# Reading a nanobody interface through its side chains

The starting design is a 113-residue nanobody (VHH), modelled against a tRNA ligase phosphodiesterase domain-containing protein.

Target sequence: MQPSTSKGILWGVIQSPLTIPKRYPYGTPHHITLQFGVEREDWKHLEGVEFQASTLYEAWNSKIQAMTVRIPPSIPCQIKTPHISISWRDGVKPYESNLMLASEFDSQIIVSAYKFKIEFLEWIA

Starting nanobody: DVQLVESGGGLVQPGGSLRLSCAASESIIGTNDMAWYRQGPGEQRELVAVILIDGRLIYADSVKGRFTISRDNAKNMVYLLMSNLRPEDTAVYYCNRLDGGPWGQGTQVTVSS

Predicted structure:
Amino acid sequence: MQPSTSKGILWGVIQSPLTIPKRYPYGTPHHITLQFGVEREDWKHLEGVEFQASTLYEAWNSKIQAMTVRIPPSIPCQIKTPHISISWRDGVKPYESNLMLASEFDSQIIVSAYKFKIEFLEWIA
Amino acid sequence: DVQLVESGGGLVQPGGSLRLSCAASESIIGTNDMAWYRQGPGEQRELVAVILIDGRLIYADSVKGRFTISRDNAKNMVYLLMSNLRPEDTAVYYCNRLDGGPWGQGTQVTVSS
Repeated sequence: MQPSTSKGILWGVIQSPLTIPKRYPYGTPHHITLQFGVEREDWKHLEGVEFQASTLYEAWNSKIQAMTVRIPPSIPCQIKTPHISISWRDGVKPYESNLMLASEFDSQIIVSAYKFKIEFLEWIA
Repeated sequence: DVQLVESGGGLVQPGGSLRLSCAASESIIGTNDMAWYRQGPGEQRELVAVILIDGRLIYADSVKGRFTISRDNAKNMVYLLMSNLRPEDTAVYYCNRLDGGPWGQGTQVTVSS
């Protein structure tokens, strides 16, 4: 019959310790979003693939802190500025990193690299 | 494929200045985040300065206040103005897109006491 409908996020889940100091009290650095709102069947072949991403710059504003990364060209990513959310203030959501990165932020270059494993997060209806 | 040609390197005394230039074979400078990298003897290539599409500038701590990245979209050029140079700035300097790509030959900067 028809395959299951679109329901989720393809992401790289961090496999190595994050060494960048947190600026805010909340935050559990977890992943880089690669594909948002996609069909699992179209991306299933990437599940379990491991990759390394090197850091480019840390970015932060008054509410949230993120680290932008370079995704290897072999890893498909629809996100204009791939990043991992690091920490945030109370009541802030980690997706607000996307808003910050499209707006004003303070920044600095940090030289590091982290390992990731591709997983798929299915949305629950 | 994009080809990048770095130039402007040379031998300079500590405290001196150099201006590096980067020419791209394709019209990519105004439509990409661009960066300068450097690689010292026996070291890995490291990110030094970034110019984002929207014009924001980002620097490594080791060069803040001494280096200035800029670009000229009409000439398809990126520049790195280096001042108050130190021996530890000795390296081959490369430009590229921030997300990487084929590397040019680079340009050697040597700061000799």

Residues are numbered sequentially along each chain, not by an antibody scheme. The nanobody sits against several target strands and their neighboring loops. Its framework Leu47 rests on target Leu56 and Ile109. In CDR2, Leu52 and Ile58 meet target Tyr57, while Arg56 reaches target Ser103 and Phe105. In CDR3, Leu98 lies against target Leu56 and Tyr57, and the Asp99 backbone hydrogen-bonds to target Arg70.

All statements about binding rest on evaluating predicted structures, so neither structures nor outcomes are measured. Each step makes one or more swaps in the incumbent, the best nanobody so far, and is compared with it.

## CDR3 and its CDR2 neighbors

What does Gly100Asn do in CDR3?

Result: Predicted affinity is essentially unchanged, and the starting design remains the incumbent. Gly100 only grazes target Arg70, and the asparagine finds no consistent partner. In this pose, the added amide seems to have little to gain or disturb.

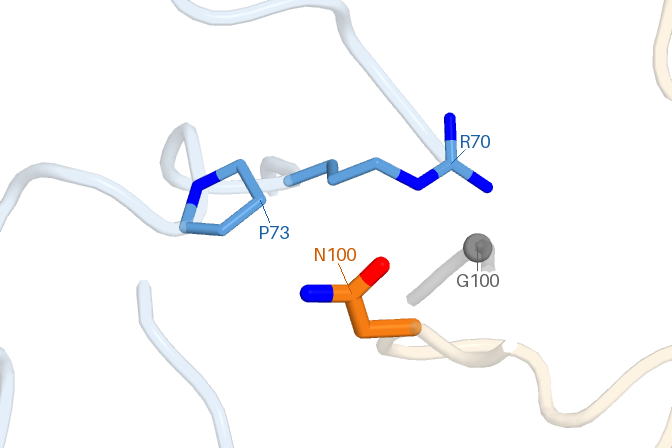
Gly100Asn near target Arg70 and Pro73, with the old side chain in gray, the new one in orange and target residues in blue. Dashes in these pictures mark polar contacts in a single prediction; a bond that most other predictions lack is treated as absent in the text.

How does Ile58Gly/Leu98Ile/Asp99His fare across CDR2 and CDR3?

Result: The combination is predicted to destabilize the complex and is dropped. Ile58 lies against target Tyr57, Ser107 and Gln108, and glycine has no side chain to fill that space. That is a plausible cost, but the variant has no reliable pose, and the Leu98 and Asp99 contacts may be disturbed too.

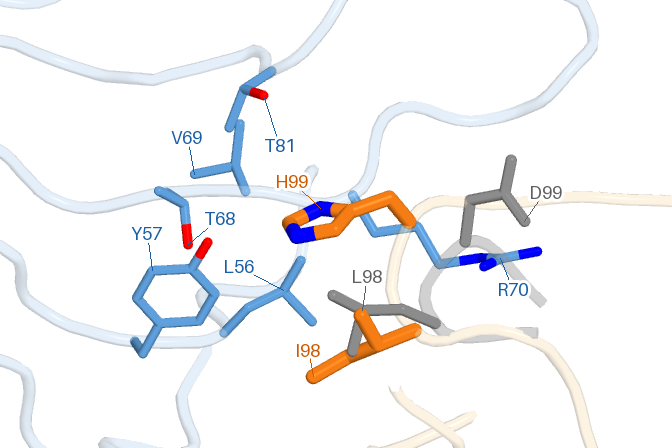
The Leu98Ile and Asp99His swaps, with target Leu56, Tyr57 and Arg70.

What about Tyr59Leu/Gly100Arg/Gly101Asn, spanning the same loops?

Result: This variant is expected to be a weaker binder and is set aside. Its placement is uncertain, and the old contacts explain little: Tyr59 brushes target Ile109, Gly100 brushes target Arg70, and Gly101 has no steady partner. Losing two flexible glycines, or bringing positive charge near Arg70, might contribute.

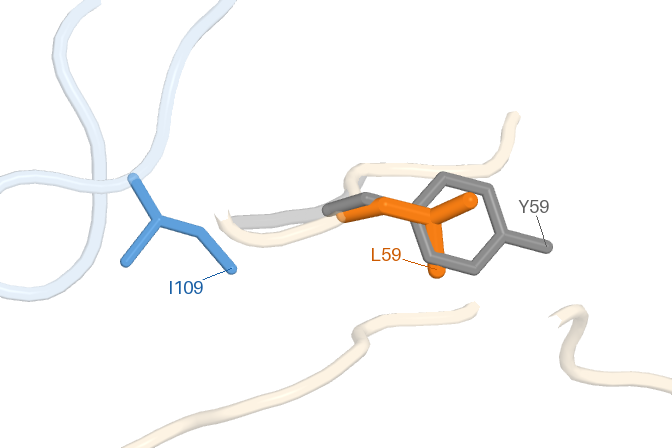
The Tyr59Leu swap beside target Ile109.

What happens when Leu98Ile is made alone?

Result: The swap is computed to be about neutral, so Leu98 stays. Like leucine, isoleucine packs against target Leu56 and Tyr57, suggesting that either branching pattern suits this nonpolar patch. The earlier triple containing this swap therefore probably owes its loss to Ile58Gly, Asp99His or the combination.

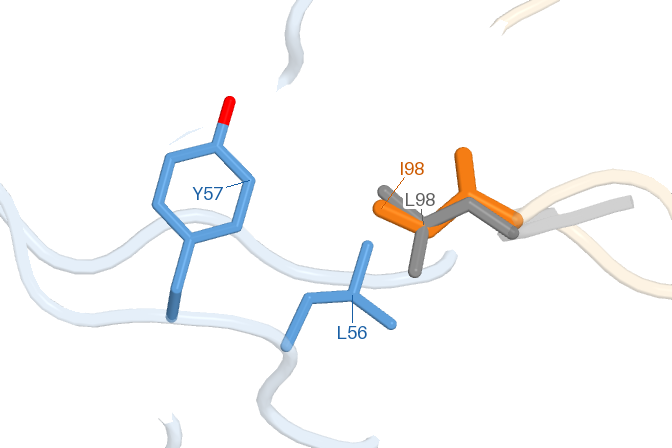
Leu98Ile against target Leu56 and Tyr57.

## CDR2 around target Tyr57 and Phe105

How does CDR2 respond to Leu52Phe?

Result: Predicted affinity is lower, and Leu52 is retained. Leucine rests against target Tyr57, whereas the phenylalanine variant cannot be placed with confidence. Aromatic rings often pair well, but this site may lack room for a larger, rigid side chain.

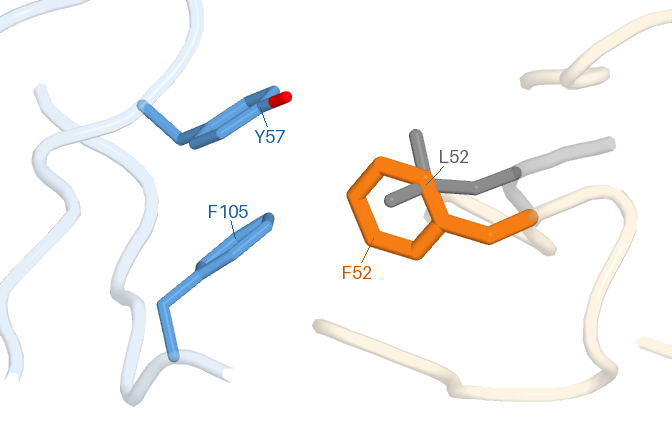
Leu52Phe with target Tyr57 and Phe105.

Further along the loop, what comes of Arg56Ile?

Result: The swap is computed to be unfavorable and is discarded. Arg56 hydrogen-bonds to the backbone of target Ser103 and lies along target Phe105. Isoleucine is shorter and its side chain cannot donate a hydrogen bond, which may explain why no dependable pose emerges.

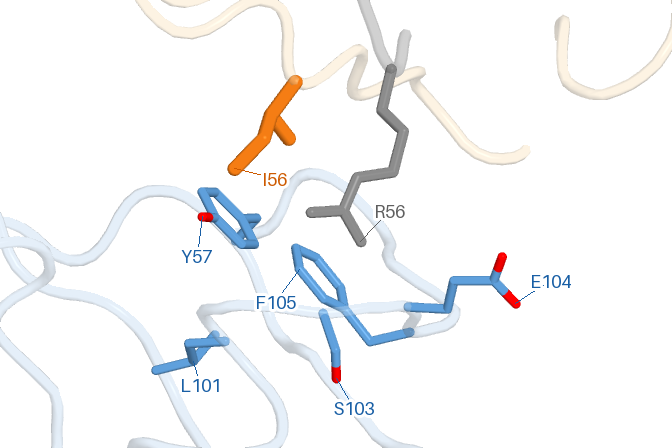
Arg56Ile near target Ser103 and Phe105.

And Arg56Thr, which puts a hydroxyl at that position?

Result: A weaker binder is expected, so Arg56 stays. The pose is again uncertain. Threonine can donate a hydrogen bond, but is probably too short to reach the target backbone while covering Phe105. Both replacements also remove a positive charge and branch close to the main chain, so length may not be the only issue.

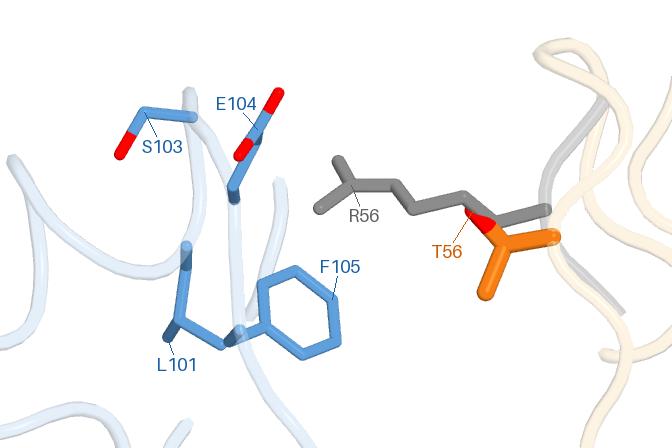
Arg56Thr near target Ser103, Glu104 and Phe105.

What is the effect of Ile58Tyr?

Result: It is predicted to destabilize the complex and is not kept. Ile58 fits among target Tyr57, Ser107 and Gln108, while the tyrosine variant has no well-defined position on the target. Strands offer a fairly rigid surface, which may not yield to a bulky ring.

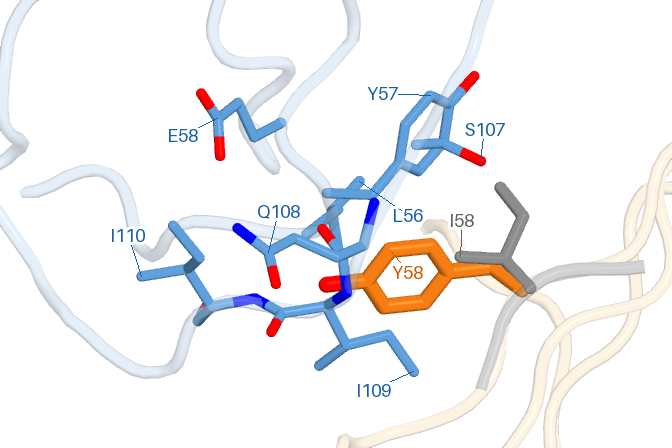
Ile58Tyr laid onto the incumbent's pose, with target Tyr57, Ser107, Gln108 and Ile109.

## CDR3 and CDR2 along the target's strands

Where does Leu98Asp/Gly100Gln/Gly101Thr lead in CDR3?

Result: Predicted affinity is lower, and the incumbent stands. Aspartate puts a charge where leucine covers target Leu56 and Tyr57, and burying it would carry a cost in lost hydration. With no trustworthy pose and two glycines also replaced, that explanation remains an inference.

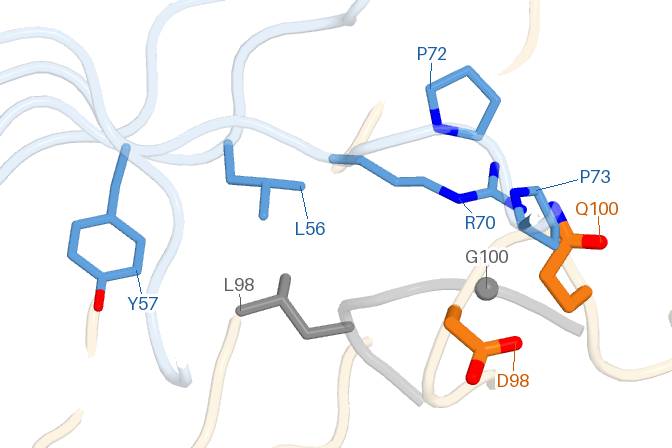
Leu98Asp and Gly100Gln laid onto the incumbent's pose, with target Leu56, Tyr57 and Arg70.

How does Ile58Leu, an exchange of isomers, turn out?

Result: The exchange is computed to be unfavorable, leaving Ile58 in place. No convincing pose shows leucine taking over the contacts with target Tyr57, Ser107 and Gln108. Since size and hydrophobicity are nearly the same, shape probably matters: isoleucine branches one carbon nearer the backbone.

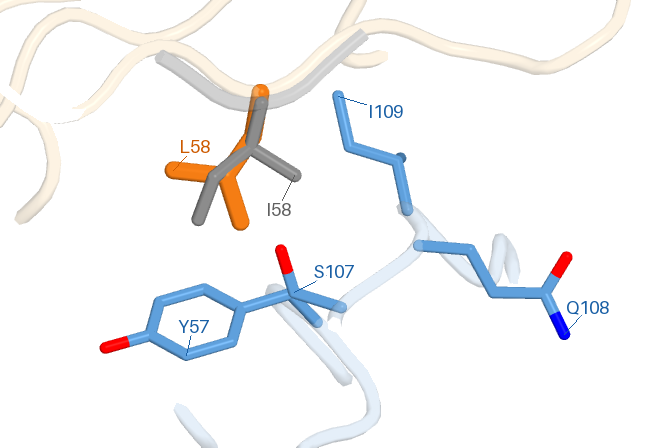
Ile58Leu among target Tyr57, Ser107, Gln108 and Ile109.

What follows from Asp99Pro in CDR3?

Result: Proline is predicted to stabilize the complex, and this variant becomes the incumbent. Where Asp99 made a backbone hydrogen bond to target Arg70, Pro99 packs on target Pro82, and the pose shifts. Arg70 now hydrogen-bonds to the nanobody's Asn96 and Gly101 backbone, while Ile58 trades target Gln108 for Ile109. Proline restricts backbone motion, so it may hold CDR3 in a shape suited to these contacts.

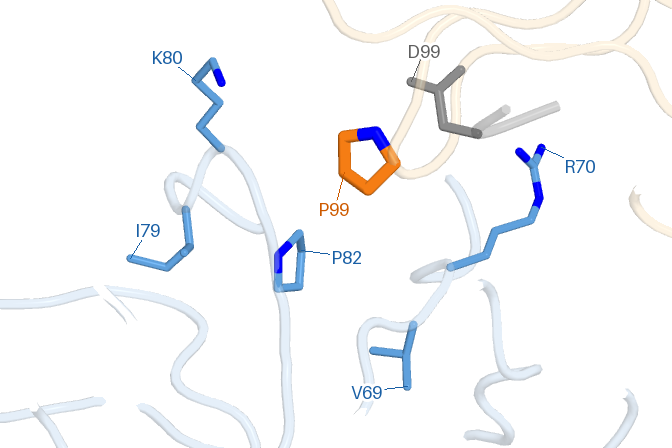
Asp99Pro with target Arg70, Lys80 and Pro82.

With Pro99 in place, what does Ile58Leu do?

Result: Leucine is again expected to give a weaker binder and is rejected. Ile58 now lies against target Tyr57, Ser107 and Ile109, and its replacement leaves the binding geometry unresolved. The same outcome in two backgrounds supports a preference for isoleucine's shape.

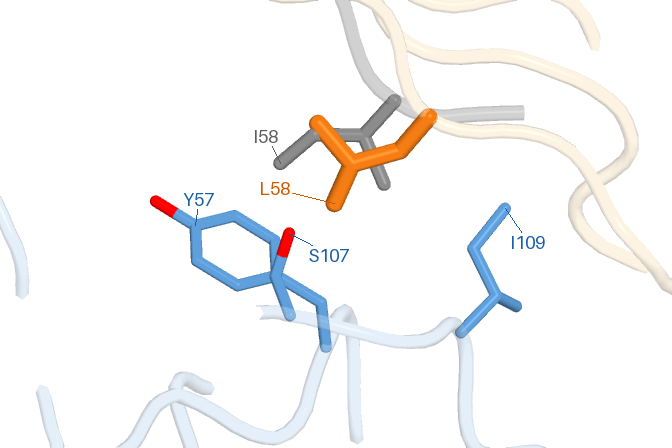
Ile58Leu beside target Tyr57, Ser107 and Ile109.

## Contacts across the three CDRs

What does the charge reversal Asp33Arg do in CDR1?

Result: Predicted affinity is much higher, and Arg33 joins Pro99 in the incumbent. Asp33 hardly reaches target Tyr57 and Thr81. Arginine hydrogen-bonds to Tyr57 and to the backbone of target Lys80, and packs on Thr81. The nanobody's Val50 also gains contact with Tyr57. A long side chain tipped with several donors appears well suited to bridging this strand and loop.

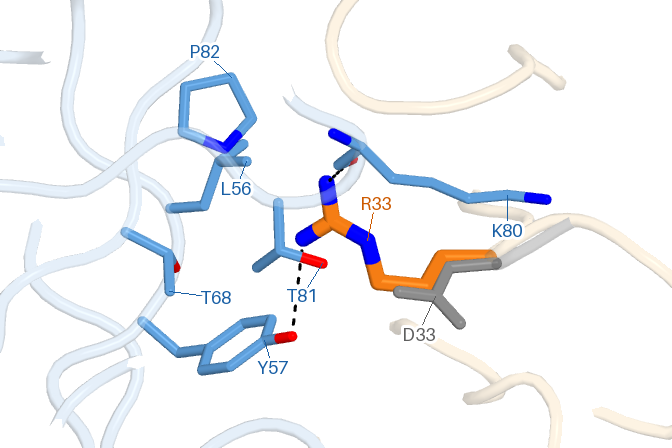
Asp33Arg with target Tyr57, Lys80 and Thr81.

Back in CDR3, how does Leu98Phe compare?

Result: It is predicted to destabilize the complex severely, so Leu98 remains. In the incumbent, leucine packs on target Leu56, but the phenylalanine variant has no credible pose. Given that isoleucine was tolerated earlier, the likely problem is the ring's bulk or shape.

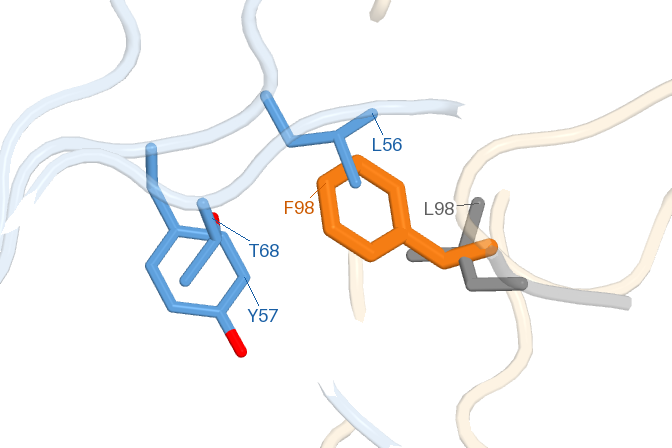
Leu98Phe laid onto the incumbent's pose, with target Leu56, Tyr57 and Thr68.

What happens with Arg33Asp/Arg56Ile/Tyr59Phe, in CDR1 and CDR2?

Result: A far weaker binder is expected, and the swaps are dropped. The pose is unreliable, and gone are the side chains that hydrogen-bond to target Tyr57, Lys80 and Ser103. Earlier single swaps favored arginine at both 33 and 56, so both losses probably count. Tyr59 only skims target Ile109, and the effect of removing its hydroxyl cannot be separated out.

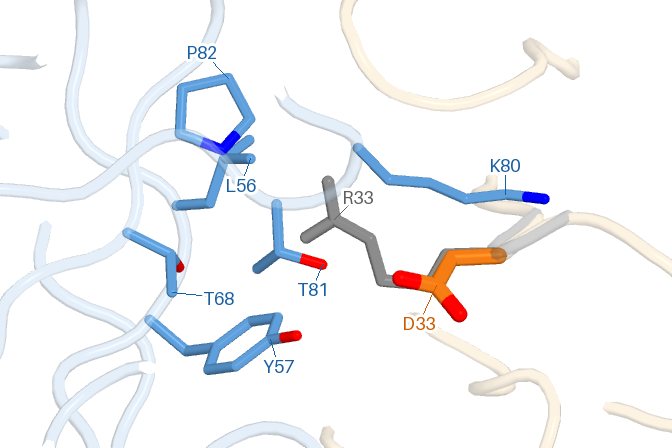
The Arg33Asp swap laid onto the incumbent's pose, with target Tyr57, Lys80 and Thr81.

How does Asn32Asp/Arg56Lys/Gly100Asn fare, with a swap in each CDR?

Result: The trio is computed to be favorable and becomes the incumbent. Asp32, like Asn32, only grazes target Lys80, though their opposite charges may attract. Lys56 keeps the packing on target Phe105 and hydrogen-bonds to that residue's backbone instead of Ser103's. Asn100 rests on target Pro73, which glycine scarcely touched. No single swap can take the credit, and Gly100Asn alone was neutral in the starting pose.

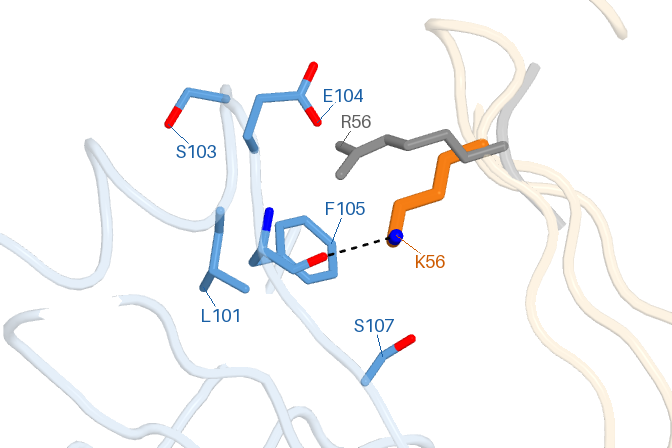
The Arg56Lys swap with target Ser103, Phe105 and Ser107.

## What this target wants from a binder

The best design carries Asn32Asp/Asp33Arg/Arg56Lys/Asp99Pro/Gly100Asn. Its interface is modelled with confidence, and its predicted affinity is much higher than that of the starting design.

Final nanobody: DVQLVESGGGLVQPGGSLRLSCAASESIIGTDRMAWYRQGPGEQRELVAVILIDGKLIYADSVKGRFTISRDNAKNMVYLLMSNLRPEDTAVYYCNRLPNGPWGQGTQVTVSS

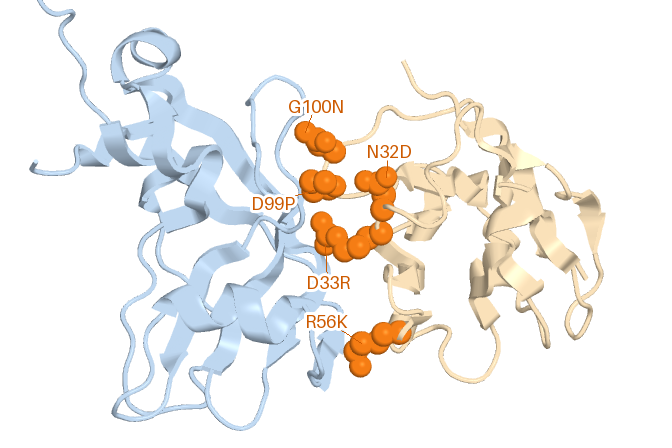
The whole final complex, with the target in pale blue, the nanobody in pale orange and side chains that differ from the start as orange spheres.

The predictions favor compact aliphatic side chains over target Leu56, Tyr57 and Ile109: leucine at nanobody position 52, isoleucine specifically at 58, and leucine at 98, where isoleucine also served in the starting pose. The nanobody's Leu47 and Val50 complete this patch, though neither was varied.

Around it, they favor long, positively charged donors that reach the target's backbone: arginine at 33 for target Tyr57, Lys80 and Thr81, and lysine or arginine at 56 beside target Phe105. In CDR3, proline is preferred at 99, against target Pro82. In the final model, target Arg70 hydrogen-bonds to the nanobody's Asn96 and the backbones of Pro99 and Gly101, and packs against its framework Trp103. Asp32 and Asn100 are supported only as part of a combination.

The predictions argue against the aromatic rings tried at 52, 58 and 98, leucine at 58, short branched side chains at 56, and a return to aspartate at 33. Glycine at 58 and aspartate at 98 also look risky, although each was tried only alongside other swaps.